# Fitting a minibinder to a Pseudomonas DUF2591 protein

The site on this DUF2591 domain-containing protein from Pseudomonas posed a problem of mixed chemistry. Aromatic rings and arginines lay together on its strands and loops, so a binder had to cover nonpolar surface while accommodating positive charges that are costly to take out of water.

Target sequence: MTDLIEVKTADLVGEQLNWSLAIAVSLNPFVSPAQYGVPARVFIQQEGMFPVRYKPAVDWLVCGPLIEKHNISLHCPQSVGDVWAAWITGGGSDIAQAGDSALQAACRTIVAVKVGLLVQVPKELQP

Starting minibinder, 64 residues: QVDEKEFIKLLNVVKEMVEKSKSKFKKIFQKIYDKVSSDYLKTGKVDEKDHEILVDLYIALKFQ

Computed backbone of the complex, before any changes:
Amino acid sequence: MTDLIEVKTADLVGEQLNWSLAIAVSLNPFVSPAQYGVPARVFIQQEGMFPVRYKPAVDWLVCGPLIEKHNISLHCPQSVGDVWAAWITGGGSDIAQAGDSALQAACRTIVAVKVGLLVQVPKELQP
Amino acid sequence: QVDEKEFIKLLNVVKEMVEKSKSKFKKIFQKIYDKVSSDYLKTGKVDEKDHEILVDLYIALKFQ
């Protein structure tokens, strides 16, 4: 049983976001501990496979199908200092999320709709 | 990032793990290891992406 902390979905970054999205889409993630100069990080392991990194927040190949599946709308920054936004049509303002990137915004939105606006993440994934 | 001493230690550990592996993915693991090892030997420098790949390989081998 891993120690969990509560984090706002709107504040999810990095490995906390990767973890929360894996939970949201039912991939049964695990955390590799910090070791060999690398911090704690999220892995997934599908049946009959070896574990692989799960990084949808920075990996278009992984996140693109999720954006399509969940009908995510994206809005790019319109001026200096603006942010990305993501939403689902008809999902309400609570579900819409901002991000420093399109993928961060999209991932937060999927977490918001599937899990909620507060999520439990392993303590070791704190930045 | 990672110091070179830690990286070299991990190279040696993973080399042995691949050699002793009975995984059906052994050939893939060997190919990944050889790429990382070769990159280091060519430059004498630790590439950040290769470092992460090597740790990922370690995890894949550990959870066989």

Every structure and every effect on binding described here came from computation, not experiment.

In the starting model, binder helix 3 supplied most of the interface, meeting F30, S32, R41 and F43 on the target's strands and reaching the loops that carry Y36 and F50. Binder L10 also lay against target Y36, and binder F25 and F29 against target F50. Each trial made one mutation in the working design, meaning the best design up to that point, and was compared with it.

## Trial 1: F63K

F63K made the binder bind the target better in the prediction. On helix 3, the phenylalanine had rested against target F30 and P51, and lysine kept the same partners. Its methylene chain could plausibly cover those rings while its amine stayed in water, which suggested a partly exposed position suited to a flexible side chain with a polar end. F63K was carried forward.

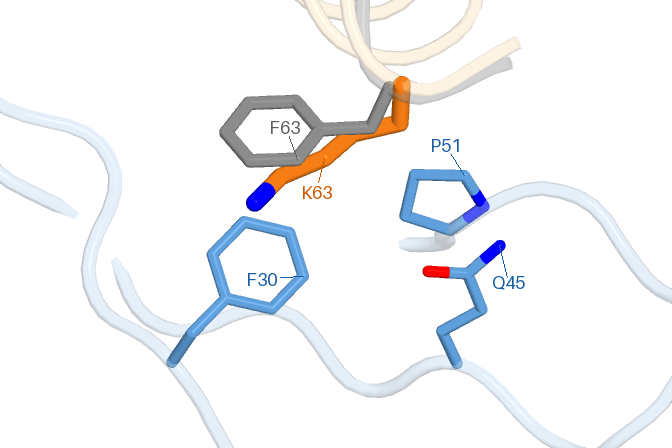
F63K beside target F30, Q45 and P51, with the old side chain in gray, the new one in orange and target residues in blue. These views use one predicted model apiece and draw its polar contacts as dashes; the description keeps to bonds found in a majority of the models.

## Trial 2: D56Y

D56Y seemed to hurt predicted binding severely. The aspartate, on helix 3, had formed a salt bridge with target R41 and lain against target F43 and R53. With tyrosine, the binder could not be placed reliably, so there were no new contacts to interpret. Losing the negative charge beside the arginines was a likely cause, although the bulk of the ring may also have mattered. D56 was kept.

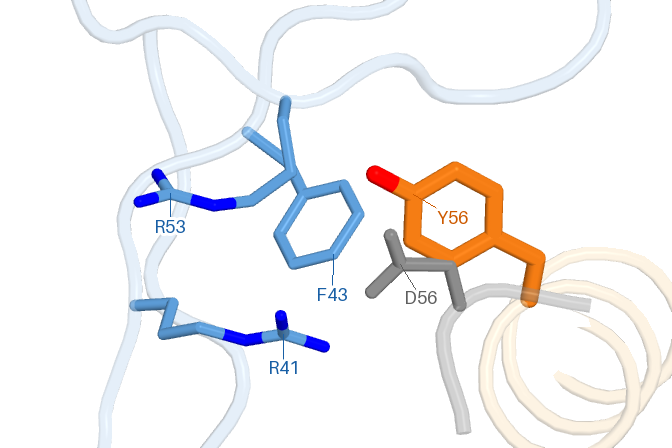
D56Y with target R41, F43 and R53.

## Trial 3: I59K

With I59K, predicted affinity fell far below that of the working design. Isoleucine had extended from helix 3 to target F30, S32 and F43, whereas the lysine variant gave no trustworthy bound arrangement. A long, charged side chain was probably hard to accommodate against the phenylalanines, where its amine would have to shed water. The mutation was dropped.

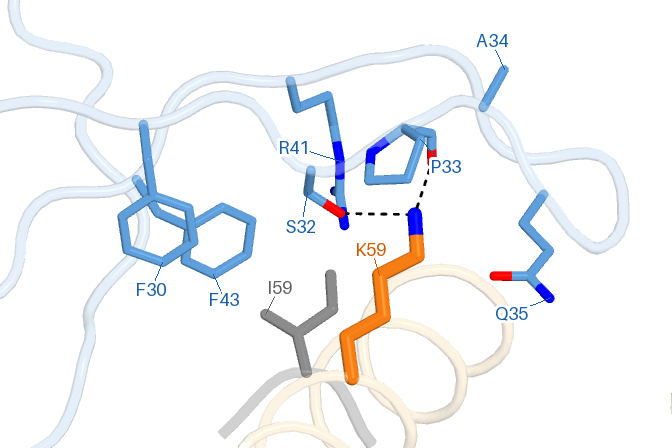
I59K among target residues including F30, S32, R41 and F43.

## Trial 4: I59V

I59V gave a design that was predicted to bind better. Valine still reached target F30, S32 and F43, retaining isoleucine's nonpolar, beta-branched character with one carbon fewer. The unchanged partners did not explain the gain, though a shorter side chain may have let helix 3 sit more comfortably against the strands. I59V joined F63K in the working design.

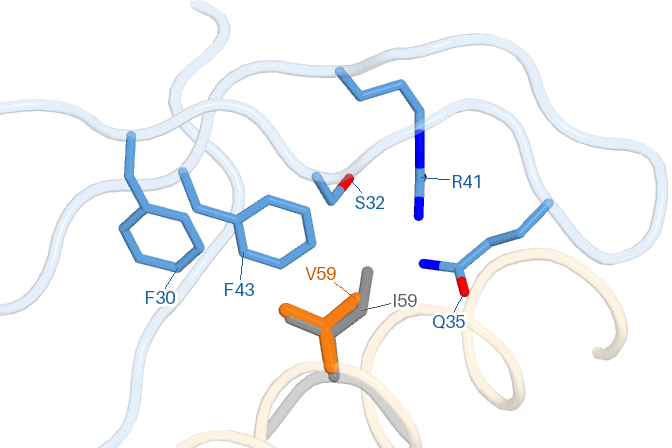
I59V with target F30, S32, Q35, R41 and F43.

## Trial 5: Q64K

Q64K appeared neutral for modelled binding. The binder's last residue, just beyond helix 3, had only grazed target F50 and P51, and lysine made similarly faint contact with target Q45. Exchanging one marginal contact for another at the chain's end apparently mattered little, and Q64 stayed.

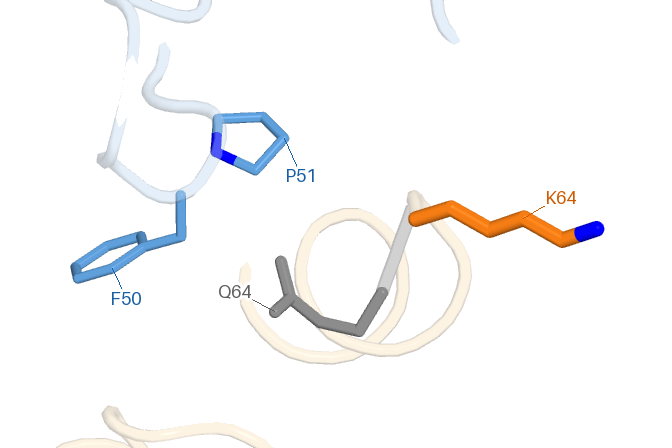
Q64K near target F50 and P51.

## Trial 6: V55G

With V55G, computed affinity improved over the working design. Valine on helix 3 had leaned on target V38, while glycine only brushed V38 and R41. New contacts appeared on binder helix 1, where E6 met target G37, and K9 and V13 met target Y36.

Glycine usually costs a helix some stability, but here removing the side chain may have let the target's loop settle closer to helix 1. A local loss of contact thus seemed to be repaid elsewhere. V55G was carried forward with I59V+F63K.

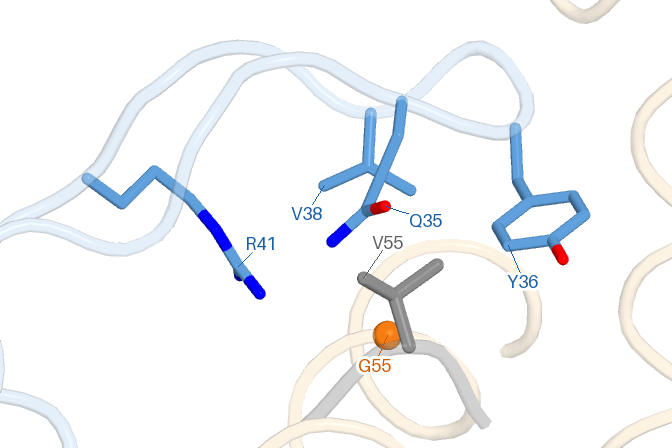
V55G with target Q35, Y36, V38 and R41.

## Trial 7: I8V

I8V left the binder binding no differently in the model. Neither isoleucine nor valine at this helix 1 position made lasting contact with the target, so the missing carbon presumably took nothing from the interface. I8 was retained.

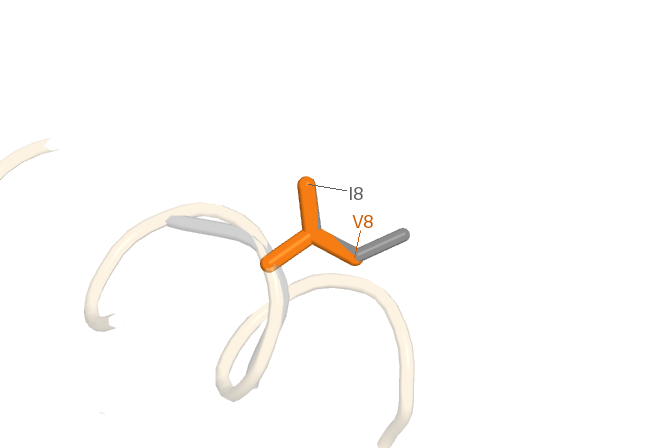
I8V, with no target residue near enough to be drawn.

## Trial 8: A60V

A60V looked very damaging to predicted binding. Both side chains touched target F50 from helix 3, but with valine, binder F25 lost target M49, and binder D56 no longer rested against target F43 and R53. The extra methyl groups probably acted as a wedge where only a small residue fitted, pushing neighbouring parts of the interface apart. A60 stayed.

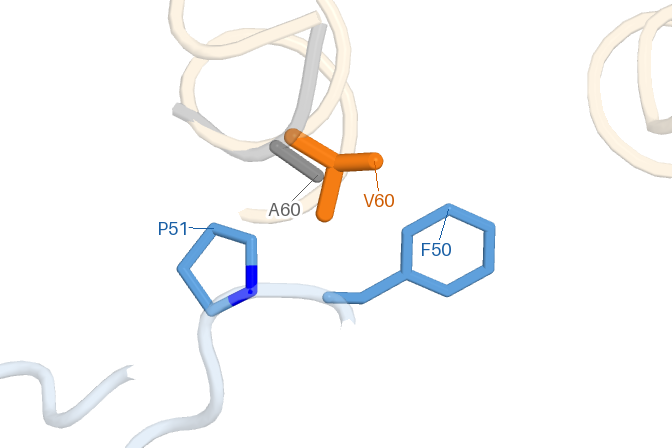
A60V beside target F50 and P51.

## Trial 9: V59Y

With V59Y, expected affinity dropped sharply relative to the working design. Valine by then lay against target F30 and F43; tyrosine kept these and also reached target S32 and P33. Although it touched more of the target, the large ring may have kept helix 3 from seating properly. Together with the lysine and isoleucine results, this pointed to a preference for a compact nonpolar residue, and V59 was kept.

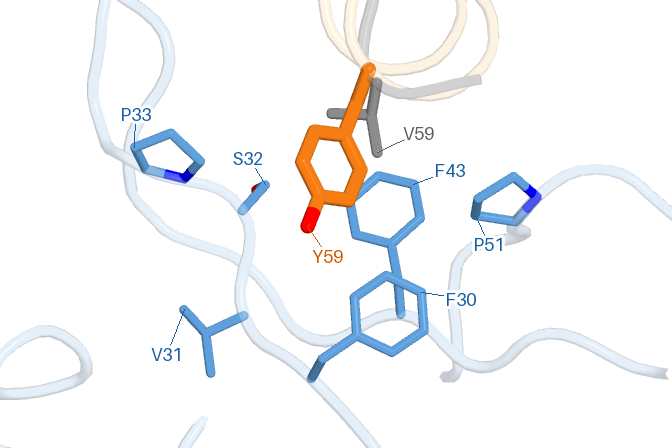
V59Y among target residues including F30, S32, P33 and F43.

## Trial 10: E6Q

E6Q seemed to leave computed binding where it was. Glutamate on helix 1 had lain along target Y36 and G37, and glutamine did likewise. The two have similar shapes, so the result suggested that this contact did not depend on a negative charge. The mutation was not adopted.

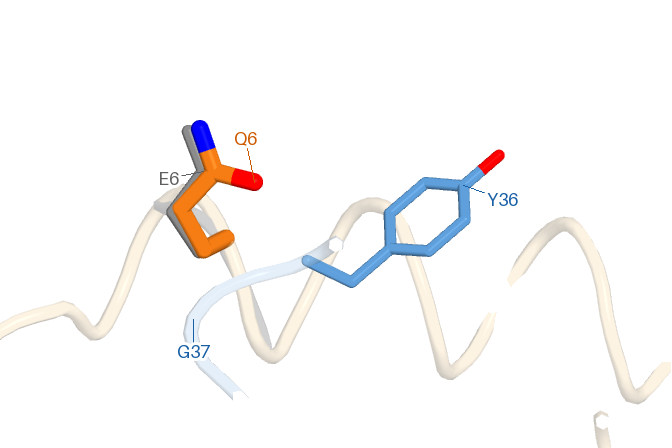
E6Q with target Y36 and G37.

## Trial 11: Y58H

Y58H retained about the predicted affinity of the working design. Tyrosine on helix 3 had contacted target Q35 and Y36, whereas histidine reached only Y36. A smaller ring apparently served as well against that tyrosine, and the Q35 contact seemed dispensable. Y58 remained.

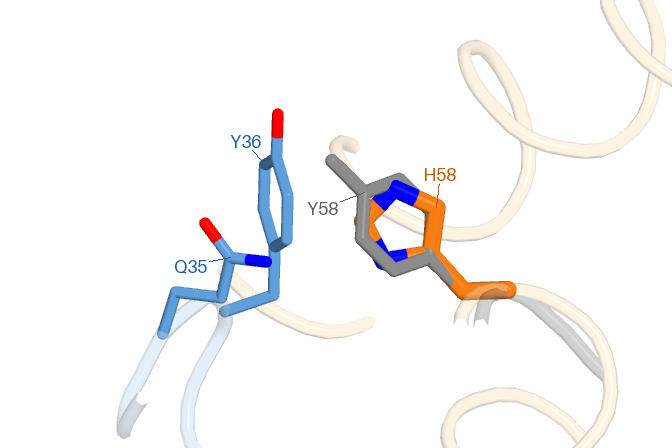
Y58H beside target Q35 and Y36.

## Trial 12: L10M

L10M made no clear difference to how well the binder was predicted to bind. Methionine took over leucine's contact from helix 1 to target Y36, while nearby binder V13 lost touch with that ring. Either the flexible methionine compensated or the V13 contact contributed little. L10 was kept.

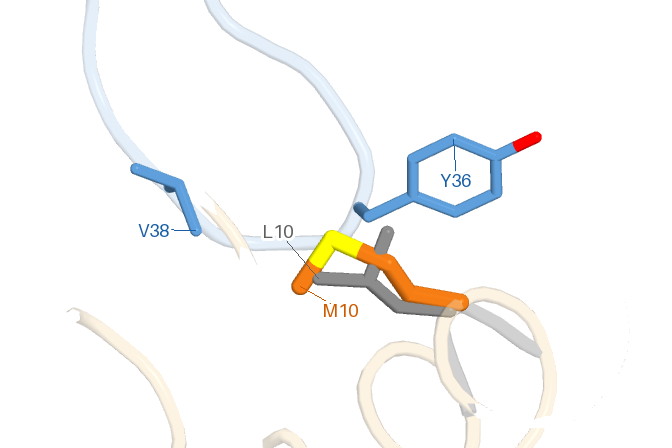
L10M with target Y36 and V38.

## Trial 13: E52R

E52R appeared to weaken modelled binding greatly. Glutamate on helix 3 had made only glancing contact with target R41. Arginine pressed against target P39 and R41, bringing like charges close together. Repulsion was the likely cost, perhaps compounded by the loss of glutamate's longer-range attraction, since charges can interact with little direct contact. E52 stayed.

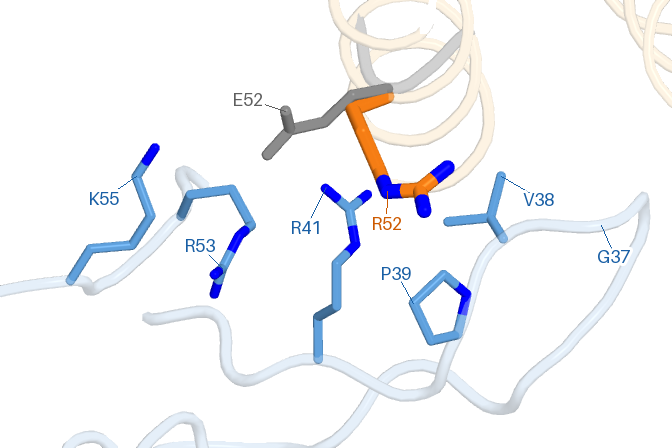
E52R among target residues including P39, R41, R53 and K55.

## Trial 14: K63Q

With K63Q, computed affinity stayed close to that of the working design. Glutamine lay against target F30 and P51 as lysine had. The earlier gain over phenylalanine therefore probably did not require a positive charge, since a neutral side chain that was also flexible and polar-tipped did about as well. K63 remained in place.

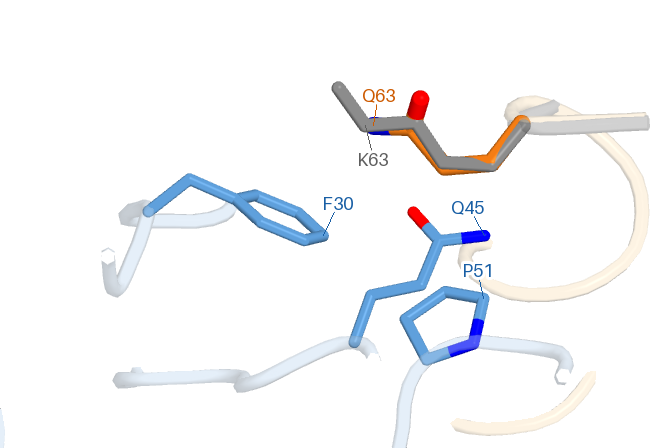
K63Q with target F30, Q45 and P51.

## Trial 15: F25W

F25W gave a binder expected to bind much as before. From the loop between helices 1 and 2, either aromatic side chain covered target M49 and F50. There seemed to be room for the larger indole, but it found no new partner, and F25 was retained.

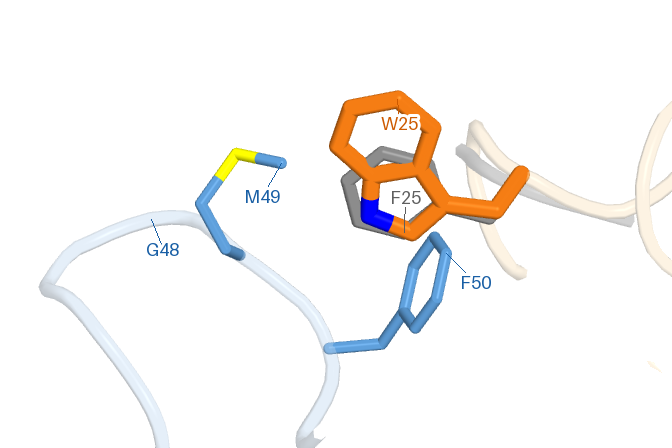
F25W beside target G48, M49 and F50.

## Trial 16: E6I

E6I looked neutral for predicted binding. Isoleucine preserved glutamate's contact with target Y36 but not the one with G37. Acidic, neutral polar and nonpolar residues had now fared alike, suggesting that this helix 1 position made few chemical demands. E6 stayed.

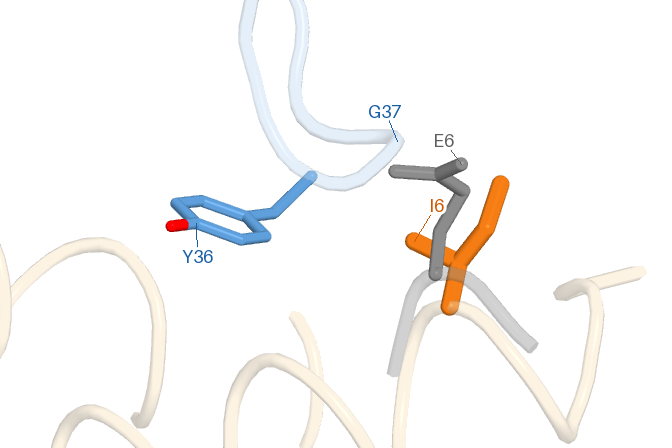
E6I with target Y36 and G37.

## Trial 17: K24T

With K24T, modelled affinity was essentially that of the working design. Lysine, in the binder loop next to F25, had skimmed target G48, and the shorter threonine made no persistent contact. Neither the charge nor that light touch seemed important, and the mutation was not carried forward.

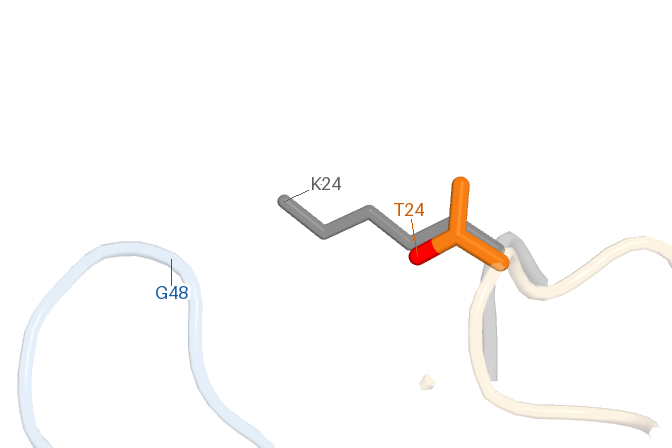
K24T near target G48.

## V55G+I59V+F63K

The best design overall combined V55G+I59V+F63K. It was predicted to bind far better than the starting minibinder, and its interface was modelled with confidence.

Final sequence: QVDEKEFIKLLNVVKEMVEKSKSKFKKIFQKIYDKVSSDYLKTGKVDEKDHEILGDLYVALKKQ

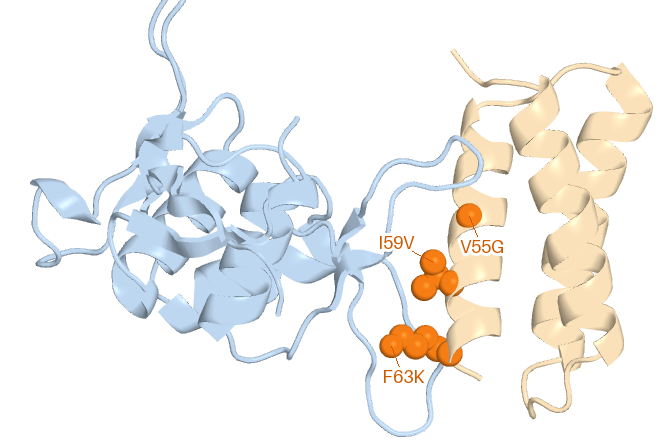
The whole final complex, with the target in pale blue, the binder in pale orange and the side chains that differ from the start as orange spheres.

## What the predictions favored

Binder helix 3 carried the core of the interface. The predictions favored compact nonpolar residues against the target's phenylalanines: valine at 59 facing F30 and F43, and alanine at 60 facing F50. They also favored aspartate at 56 to pair with target R41, glycine at 55 beside target V38, and a flexible, polar-tipped lysine or glutamine at 63.

Around that core, binder E6, K9, L10, V13 and Y58 gathered about target Y36, whose backbone was hydrogen-bonded to binder H51, while binder F25 and F29 covered target F50. Binder positions 6, 10, 25 and 58 tolerated the replacements tried without benefiting; 9, 13, 29 and 51 were not varied.

The predictions argued against extra bulk at binder positions 59 and 60, lysine at 59, exchanging the aspartate at 56 for a large uncharged ring, and a positive charge at 52 next to target R41. At this site, they rewarded close fit and compatible charge more than larger side chains.